The binder covers a patch of a haloacid dehalogenase from Hyphomicrobiales that is made almost entirely of loops. The patch mixes exposed aromatic rings and prolines with polar and charged side chains, several of them acidic. Everything said here about structures and binding comes from computational prediction, not from measurement.

Target sequence: MTAAIHSIWLMPCSADGAILSDIAAGLSHRFGTPLFTPHLTMKGDSDLPLPTLEAEIAQAAAETAGFSEAVAEIETGEAYFRSFYARFAVTPALAKLKQQLDGQATDVFLPHVSLLYGPVAAEQKAEAAKETARALVGRTIRFDRLCVVTSGQDIPITQWRSVAAARLG

Starting binder, a helical minibinder of 87 residues: SEALKIFKEARKLLRQALNAAADESPAFEKIVKQAVKKLKEVAKVRKAAADNEELRTLLERIRYMMELLAWDAREDPEFQELVKKLQ

Co-folded model of the target and the binder:
């Protein structure tokens, strides 16, 4: 590829990320789907130059202290990339970051951390969703980093990787 | 080149279709139809990838995205036929 596609992810702190990753690994094993790092996407699929995206996360991180958000619900869907996820309310902190990092976007912001991607029908996921909700709904997740990531629908999920990071202030 | 333009446009439409599915956009079916049209053009020019590494990489990415979109577009028989043809 002559031009890379990047995303900007808001990342759980290490401890909360480990909890989410353990759940994601269990789901990946259970359903035979690709494993990935749980994250909250702030800016999807961008062809902006990497230095531009690095500057954006550096500025946003300098202006934003780490913060915690409660998991509102575990939801499932039929789409490959919106399949099984922890949903958050659109809080002032999340809305501010979304506006700052992706302010030209006109779509509805649904803040979420996916735990499973792939071609799994809704009825197959129902019991797993109940189990996950018992573990996660109401739990607070601390977010402490922004990452620029080589990710996107045309990059195999197992090859997604962070290429720049900025710690929230 | 003409093939490069066609491949890049197909990748863009496939990405848009996957995003539209995830967002539950009412435009999903229209975007899939647009992708089908562009993928037919990909099929006509795909031989260009045999001796061009950039085009080969793009074609591999297109095939990968078509595999993912096959789940989201499972009720579109024209798209499903293209998945088979471009494998």
């Amino acid at each position: 590829m002559t031009a890379a596609i990047h995303s900007i992810w808001l990342m759980p702190c290490s401890a909360d990320g480990a909890i989410l990753s353990d759940i994601a690994a269990g789901l990946s094993h259970r359903f035979g789907t690709p494993l990935f790092t749980p994250h909250l996407t702030m800016k999807g699929d961008s062809d902006l130059p990497l230095p531009t995206l690095e500057a954006e996360i550096a500025q946003a991180a300098a202006e934003t202290a780490g913060f915690s958000e409660a998991v509102a619900e575990i939801e499932t869907g039929e789409a490959y990339f919106r399949s099984f996820y922890a949903r958050f309310a659109v809080t002032p902190a999340l809305a501010k970051l979304k506006q700052q990092l992706d302010g030209q976007a006109t779509d509805v912001f649904l803040p979420h951390v996916s735990l499973l991607y792939g071609p799994v029908a809704a009825e197959q996921k129902a019991e797993a969703a109940k189990e996950t909700a018992r573990a996660l709904v109401g739990r607070t997740i601390r977010f402490d980093r922004l990452c620029v990531v080589t990710s996107g629908q045309d990059i195999p999920i197992t090859q997604w990787r962070s290429v720049a990071a900025a710690r929230l202030g | 080149s003409e093939a490069l333009k066609i491949f890049k446009e197909a990748r863009k439409l496939l990405r848009q279709a996957l995003n539209a599915a995830a967002d539950e956009s009412p435009a999903f079916e229209k975007i899939v139809k647009q992708a089908v049209k562009k993928l037919k053009e990909v099929a006509k020019v795909r031989k260009a990838a045999a001796d061009n590494e950039e085009l080969r990489t793009l074609l591999e990415r297109i095939r990968y995205m078509m595999e993912l979109l096959a789940w989201d577009a499972r009720e579109d028989p024209e798209f499903q036929e293209l998945v088979k043809k471009l494998q």

The binder presents its first and third helices to the target's N-terminus, D45, and the stretches E78 to R82, G118 to A121 and Q153 to I157. Every swap is made in the binder. Each mutant is built on the running best, initially the starting design, and compared with it.

## Mutant 1: E54Q and R61F

Both positions lie in helix 3. E54 hydrogen-bonds to the target's T2, while R61 forms a salt bridge with the target's D154 and a hydrogen bond to its backbone. The swaps are predicted to make the binder bind far worse, and no reliable pose emerges. Phenylalanine can replace neither of arginine's polar bonds, which is a plausible cause, though E54Q also removes a charge.

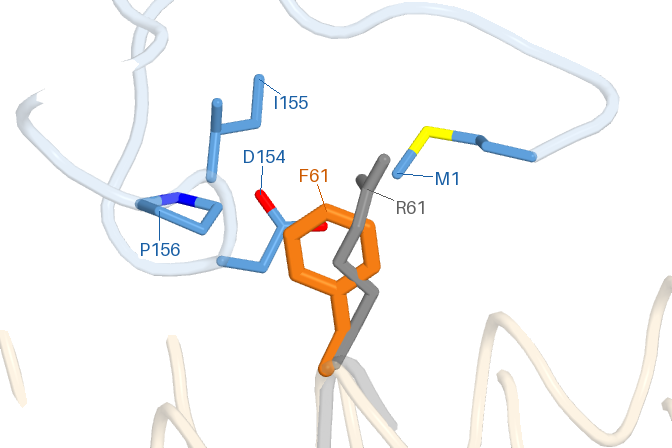
R61F laid onto the earlier design's pose near target M1, D154, I155 and P156, with the old side chain gray, the new one orange and target residues blue. Dashes in these pictures mark polar contacts in a single prediction; a bond that most other predictions lack is treated as absent in the text.

## Mutant 2: R11K and A22E

In helix 1, R11 forms a salt bridge with the target's D154, and A22 rests against the target's F81. With these swaps present, the binder's hold is expected to tighten, and this becomes the running best. K11 keeps the bridge, and E22 reaches the target's R82 as well as F81, although the binder's R15 loses its packing against target D45. Glutamate beside arginine may help, but neither swap is tested alone.

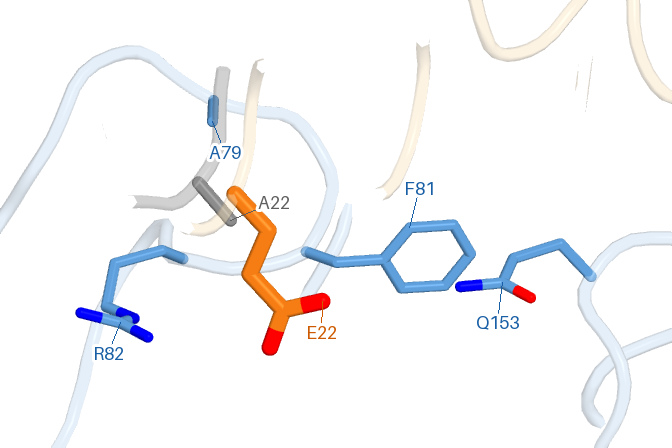
A22E beside target A79, F81, R82 and Q153.

## Mutant 3: R15E and D72Q

R15, in helix 1, here touches the target's I5 and bridges to its D45 and D154. D72, in helix 3, meets the target's A79 and hydrogen-bonds to the backbone of target Y80. Predicted affinity declines from the running best. E15 puts a negative charge near D154, and Q72 touches target E78 and A79 without the backbone bond. The binder's D23 also loses its bridge to target R82. Both repulsion and lost bonds probably contribute.

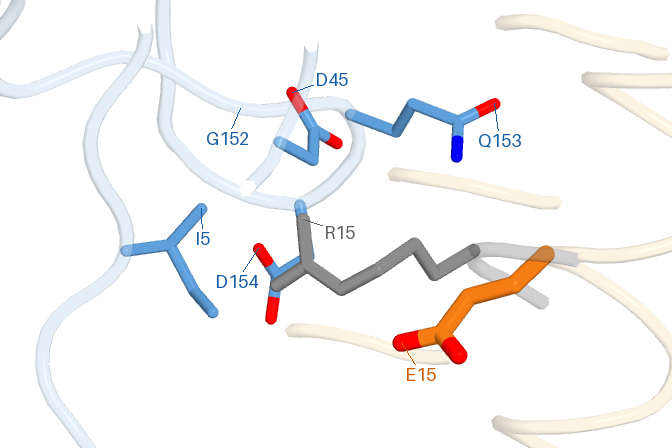
R15E with target I5, D45, Q153 and D154.

## Mutant 4: D23R and M65Y

D23, in helix 1, pairs with the target's R82 but also lies near the like-charged target D107. M65, in helix 3, lies against the target's Q153 and D154. In prediction, the pair is a large setback, and the binder cannot be placed with confidence. Arginine may be repelled by R82, and a rigid tyrosine may not fit where flexible methionine does.

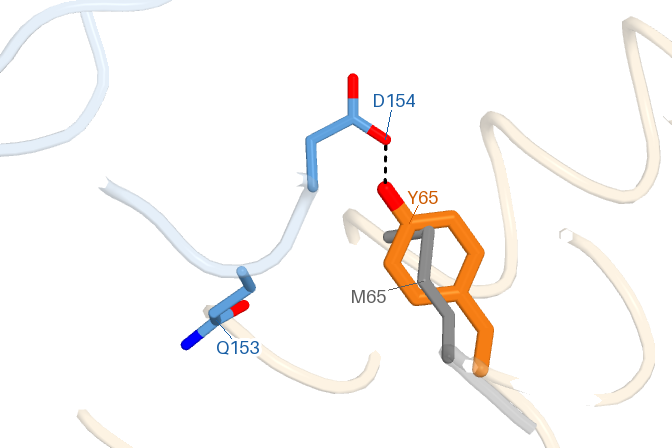
M65Y next to target Q153 and D154.

## Mutant 5: L18W and R61Q

L18, in helix 1, leans on the target's Q153, and R61 holds its salt bridge with the target's D154. The modelled binder binds far worse with these swaps, and its position is uncertain. Both replacements of R61 remove the positive charge and fare badly, suggesting that the bridge matters. Tryptophan's bulk could be a separate problem.

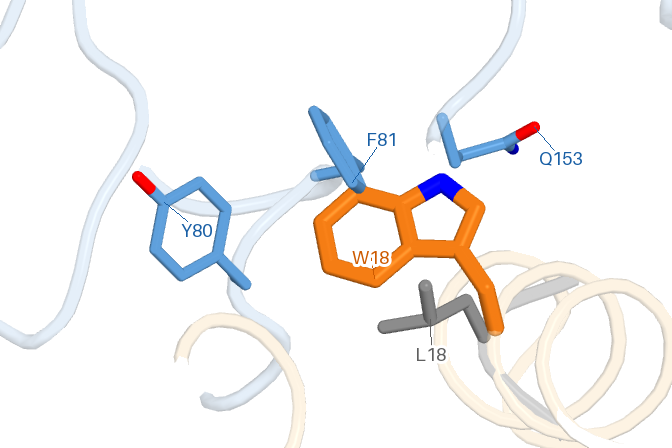
L18W laid onto the earlier design's pose, with target Y80, F81 and Q153.

## Mutant 6: L18M and E22Q

These swaps sit a turn apart in helix 1, where L18 contacts the target's Q153 and E22 contacts its F81 and R82. Given both, the predicted hold loosens sharply, leaving no dependable pose. Each is a conservative change, and the contacts do not explain so large a loss.

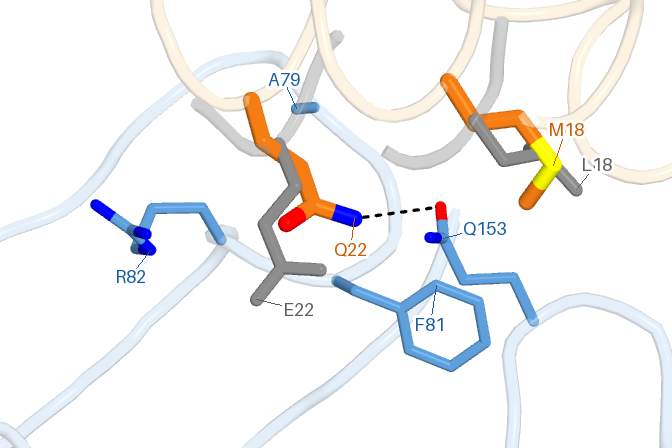
E22Q and L18M with target A79, F81, R82 and Q153.

## Mutant 7: K8R and A21S

In helix 1, K8 has no lasting contact with the target, and A21 only grazes the target's A79. Computed affinity shows no real departure from the running best, which stays in place. R8 brushes target M1 and S21 still grazes A79, while the binder's W71 loses contact with target Y80. Similar side chains seem to be tolerated at these marginal positions.

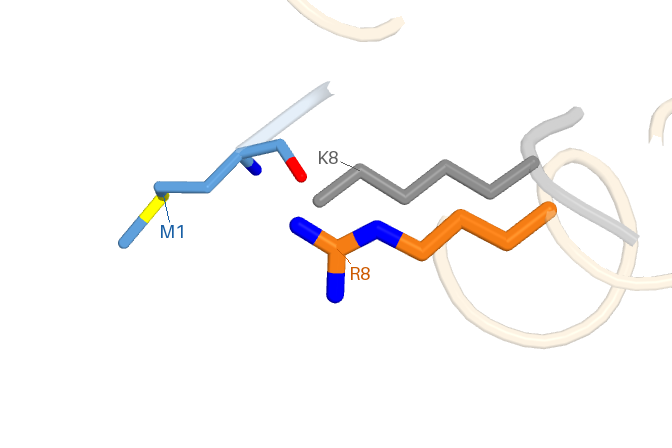
K8R near target M1.

## Mutant 8: R15M and W71Y

R15 bridges to the target's D45 and D154. W71, in helix 3, lies against the target's Y80, P119, V120 and A121 and hydrogen-bonds to the backbone of target E78. The predicted result is a major setback, with no trustworthy placement. Methionine cannot form salt bridges, and tyrosine is unlikely to reproduce both the broad surface and the hydrogen-bond geometry of tryptophan. Either could be responsible.

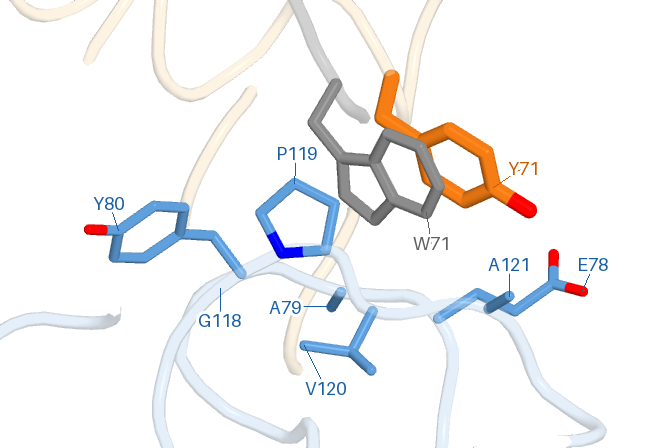
W71Y among target E78, Y80, P119, V120 and A121.

## Mutant 9: N19H and E22D

In helix 1, N19 hydrogen-bonds to the target's Q153, and E22 touches its F81 and R82. These swaps make the binder bind much worse in the model. H19 bonds to target D45 instead, while the shorter D22 keeps F81, leaves R82 and bonds to Q153. The new hydrogen bonds apparently do not make up for the original arrangement.

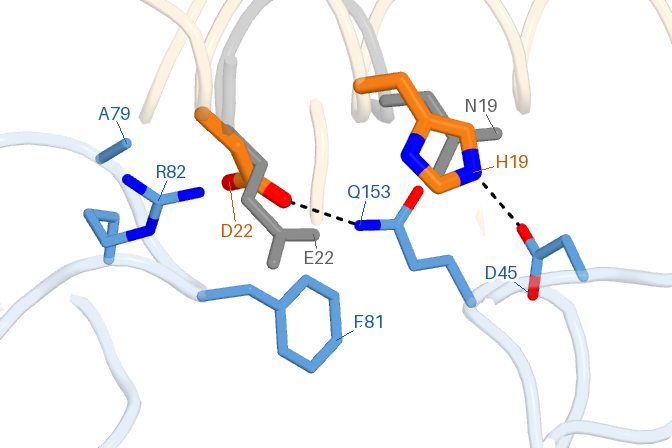
E22D and N19H with target D45, F81, R82 and Q153.

## Mutant 10: K11A and N19Q

K11 supplies a salt bridge to the target's D154, and N19 a hydrogen bond to its Q153. With both replaced, the hold is predicted to loosen greatly. A11 makes no steady contact, Q19 merely skims Q153, and the binder's R15 loses its bridge to target D45. The binder's E22 gains hydrogen bonds to target R82 and Q153, but the lost polar contacts seem to weigh more.

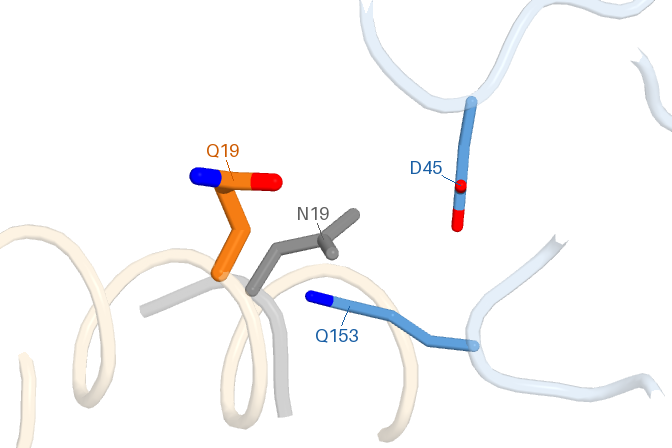
N19Q beside target D45 and Q153.

## Mutant 11: L18F and Q34K

L18 rests on the target's Q153, whereas Q34, in helix 2, has no steady target contact. Predicted affinity improves on the running best, and both swaps are carried forward. F18 keeps Q153 and adds the target's F81, while K34 stays out of contact. Ring-to-ring packing is the likelier explanation, although it is not isolated. Phenylalanine may offer a fit that the larger tryptophan and the flexible methionine do not.

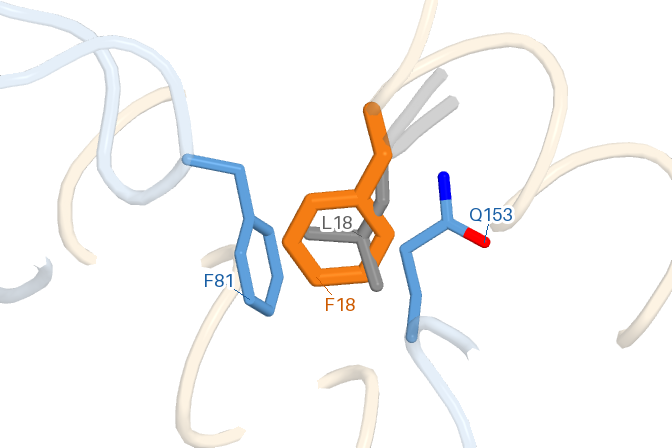
L18F with target F81 and Q153.

## Mutant 12: A21N and L58M

A21 lightly touches the target's A79, and L58, in helix 3, just reaches the target's T2. The computed outcome is a large setback. N21 presses more closely on A79, and M58 has no steady contact. Position 21 may have room for alanine or serine but not asparagine, though such small contact changes explain the loss poorly.

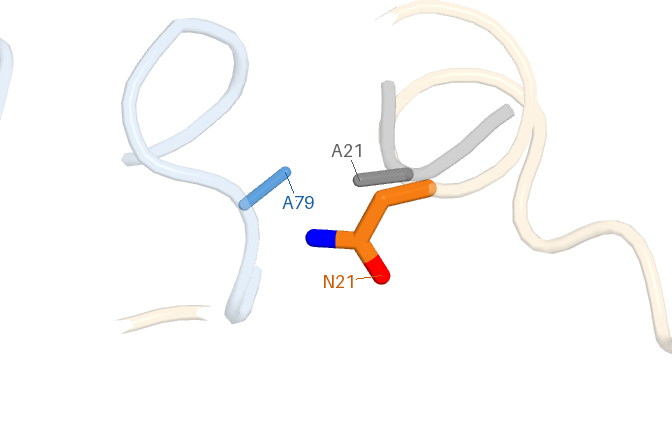
A21N next to target A79.

## Mutant 13: E22A and L82E

E22 contacts the target's F81 and R82, and the binder's L82, in helix 4, has no regular contact with the target. The swaps are predicted to make the binder bind better, giving a new running best. A22, the starting residue restored, touches R82, and the binder's E54 gains a hydrogen bond to the backbone of target T2. The binder's E82 stays off the interface. Position 22 evidently needs no negative charge here, but the source of the gain is unclear.

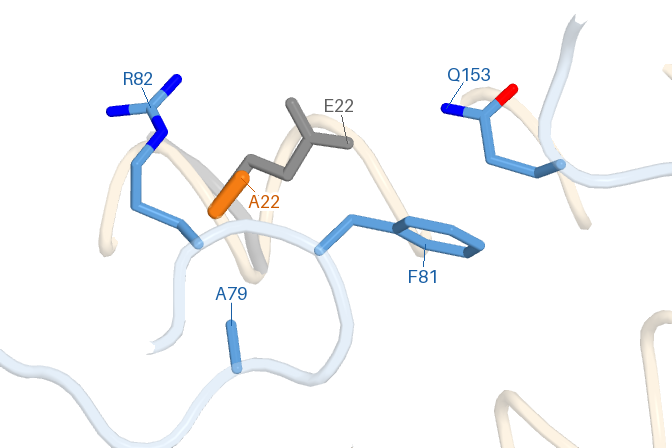
E22A with target A79, F81, R82 and Q153.

## Mutant 14: L68K and D72Q

In helix 3, L68 sits against the target's Y80 and F81, and D72 bonds to the backbone of Y80. With these swaps, the expected hold becomes far looser. K68 loses F81, and Q72 bonds to the backbone of target A79 instead. The binder's W71 loses target Y80 and its bond to target E78, and the bridge from binder D23 to target R82 breaks. A charge against the rings and a longer side chain at 72 probably unsettle this region.

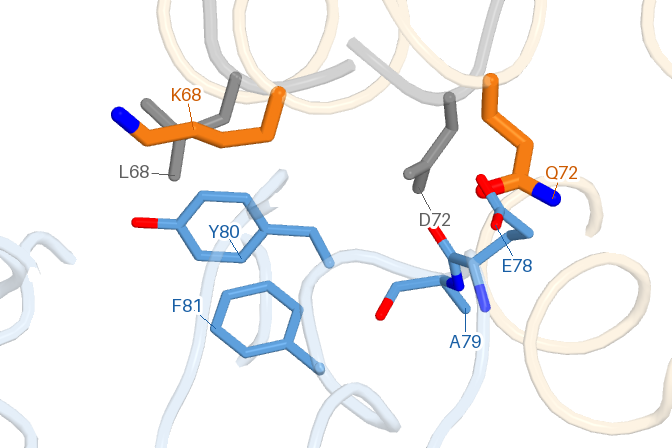
D72Q and L68K with target E78, A79, Y80 and F81.

## Mutant 15: L58M and Y64H

L58 now lies against the target's T2, and Y64, also in helix 3, covers the target's D154, I155 and P156. Modelled affinity is about level with the running best, so neither swap is kept. M58 retains T2, and H64 retains D154 and P156 but not I155. A smaller ring seems sufficient. The tolerance of L58M here also points toward A21N as the trouble in mutant 12, although the background differs.

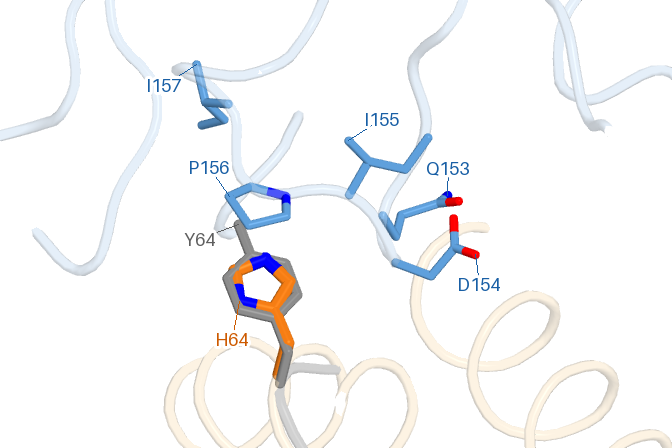
Y64H against target D154, I155 and P156.

## Mutant 16: E54D and M65L

E54 hydrogen-bonds to the backbone of the target's M1 and T2 and to the T2 side chain. M65 contacts the target's Q153 and D154. The prediction is a severe setback. The shorter D54 scarcely reaches M1 and T2. L65 keeps methionine's partners, but the binder's R61 loses its bridge to D154 and its R15 leaves target D45. Aspartate preserves the charge, so reach probably matters at 54, while leucine's branching may disturb its neighbours.

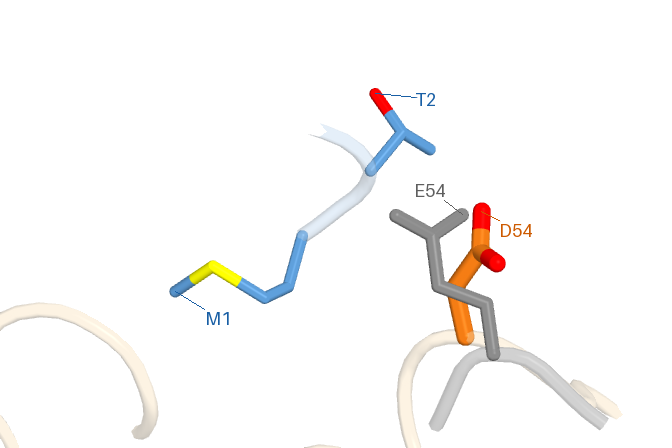
E54D near target M1 and T2.

## Mutant 17: N19H and R74Y

N19 bonds to the target's Q153, and R74, in the loop after helix 3, forms a salt bridge with the target's E78. The swaps make predicted binding far worse. H19 again turns to target D45, and Y74 finds no steady partner. The binder's R61 trades its bridge to target D154 for a backbone bond, and its W71 loses target Y80 and A121. Every replacement of N19 accompanies a large loss, suggesting that asparagine fits particularly well, though the lost bridges may count too.

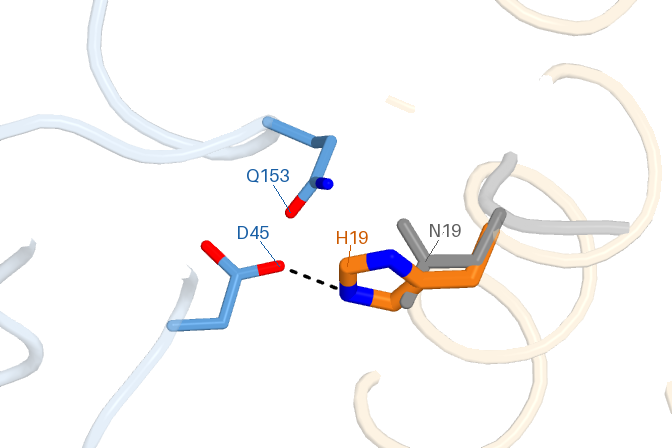
N19H with target D45 and Q153.

## Mutant 18: R15Q and L68T

R15 here rests against the target's D45, and L68 against its Y80 and F81. With both swaps, the computed hold weakens greatly. Q15 makes only glancing contact with target D45 and Q153, while T68 still meets both rings. Glutamine brings no positive charge to an acidic area, and threonine offers less hydrophobic surface than leucine, so both may contribute.

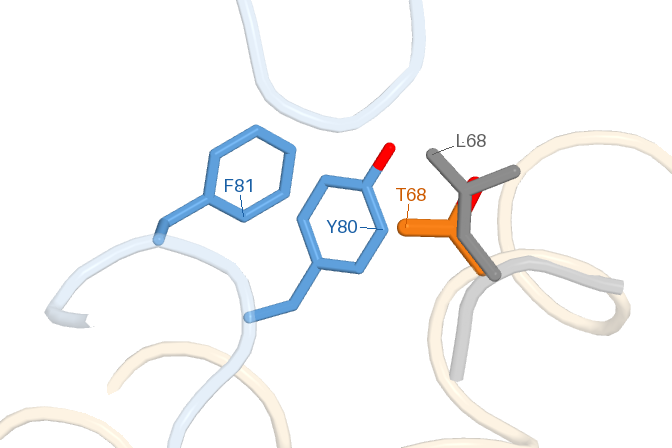
L68T against target Y80 and F81.

## What the target asks of a binder

The best design overall is mutant 13, which carries R11K, L18F, Q34K and L82E. It is predicted to bind far better than the starting design, with a confidently modelled interface.

Final sequence: SEALKIFKEAKKLLRQAFNAAADESPAFEKIVKKAVKKLKEVAKVRKAAADNEELRTLLERIRYMMELLAWDAREDPEFQEEVKKLQ

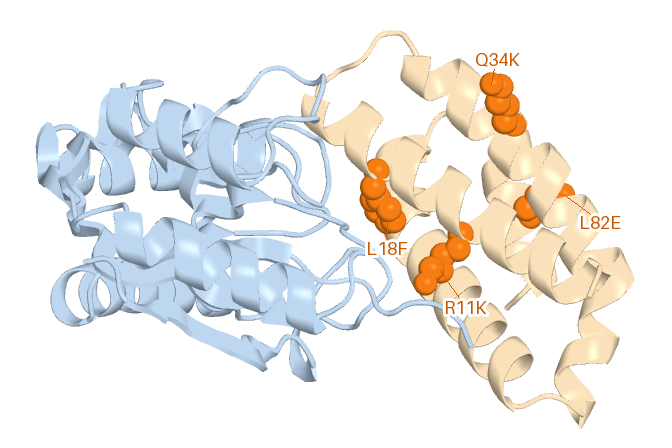
The whole final complex, with the target pale blue, the binder pale orange and side chains that differ from the start as orange spheres.

Because the swaps come in pairs, preferences at single positions are inferences. The predictions favor positive side chains at binder positions 11, 15 and 61, facing the target's acidic D154 and D45. Around the target's Y80 and F81 they favor hydrophobic packing from binder F18, L68 and W71, the tryptophan also spanning target P119 to A121. Binder M65 suits target Q153 and D154, and position 64 accepts tyrosine or histidine.

The favored polar contacts appear sensitive to length: binder N19 to target Q153, E54 to the target's N-terminus, and D72 to the backbone of target Y80. Binder D23 and R74 add salt bridges to target R82 and E78. Position 21 seems best kept small, and alanine suffices at 22.

The predictions disfavor removing or reversing the charges that face the acidic patch, placing polar side chains against the target's aromatic rings, and lengthening or shortening a hydrogen-bonding side chain that already reaches its partner.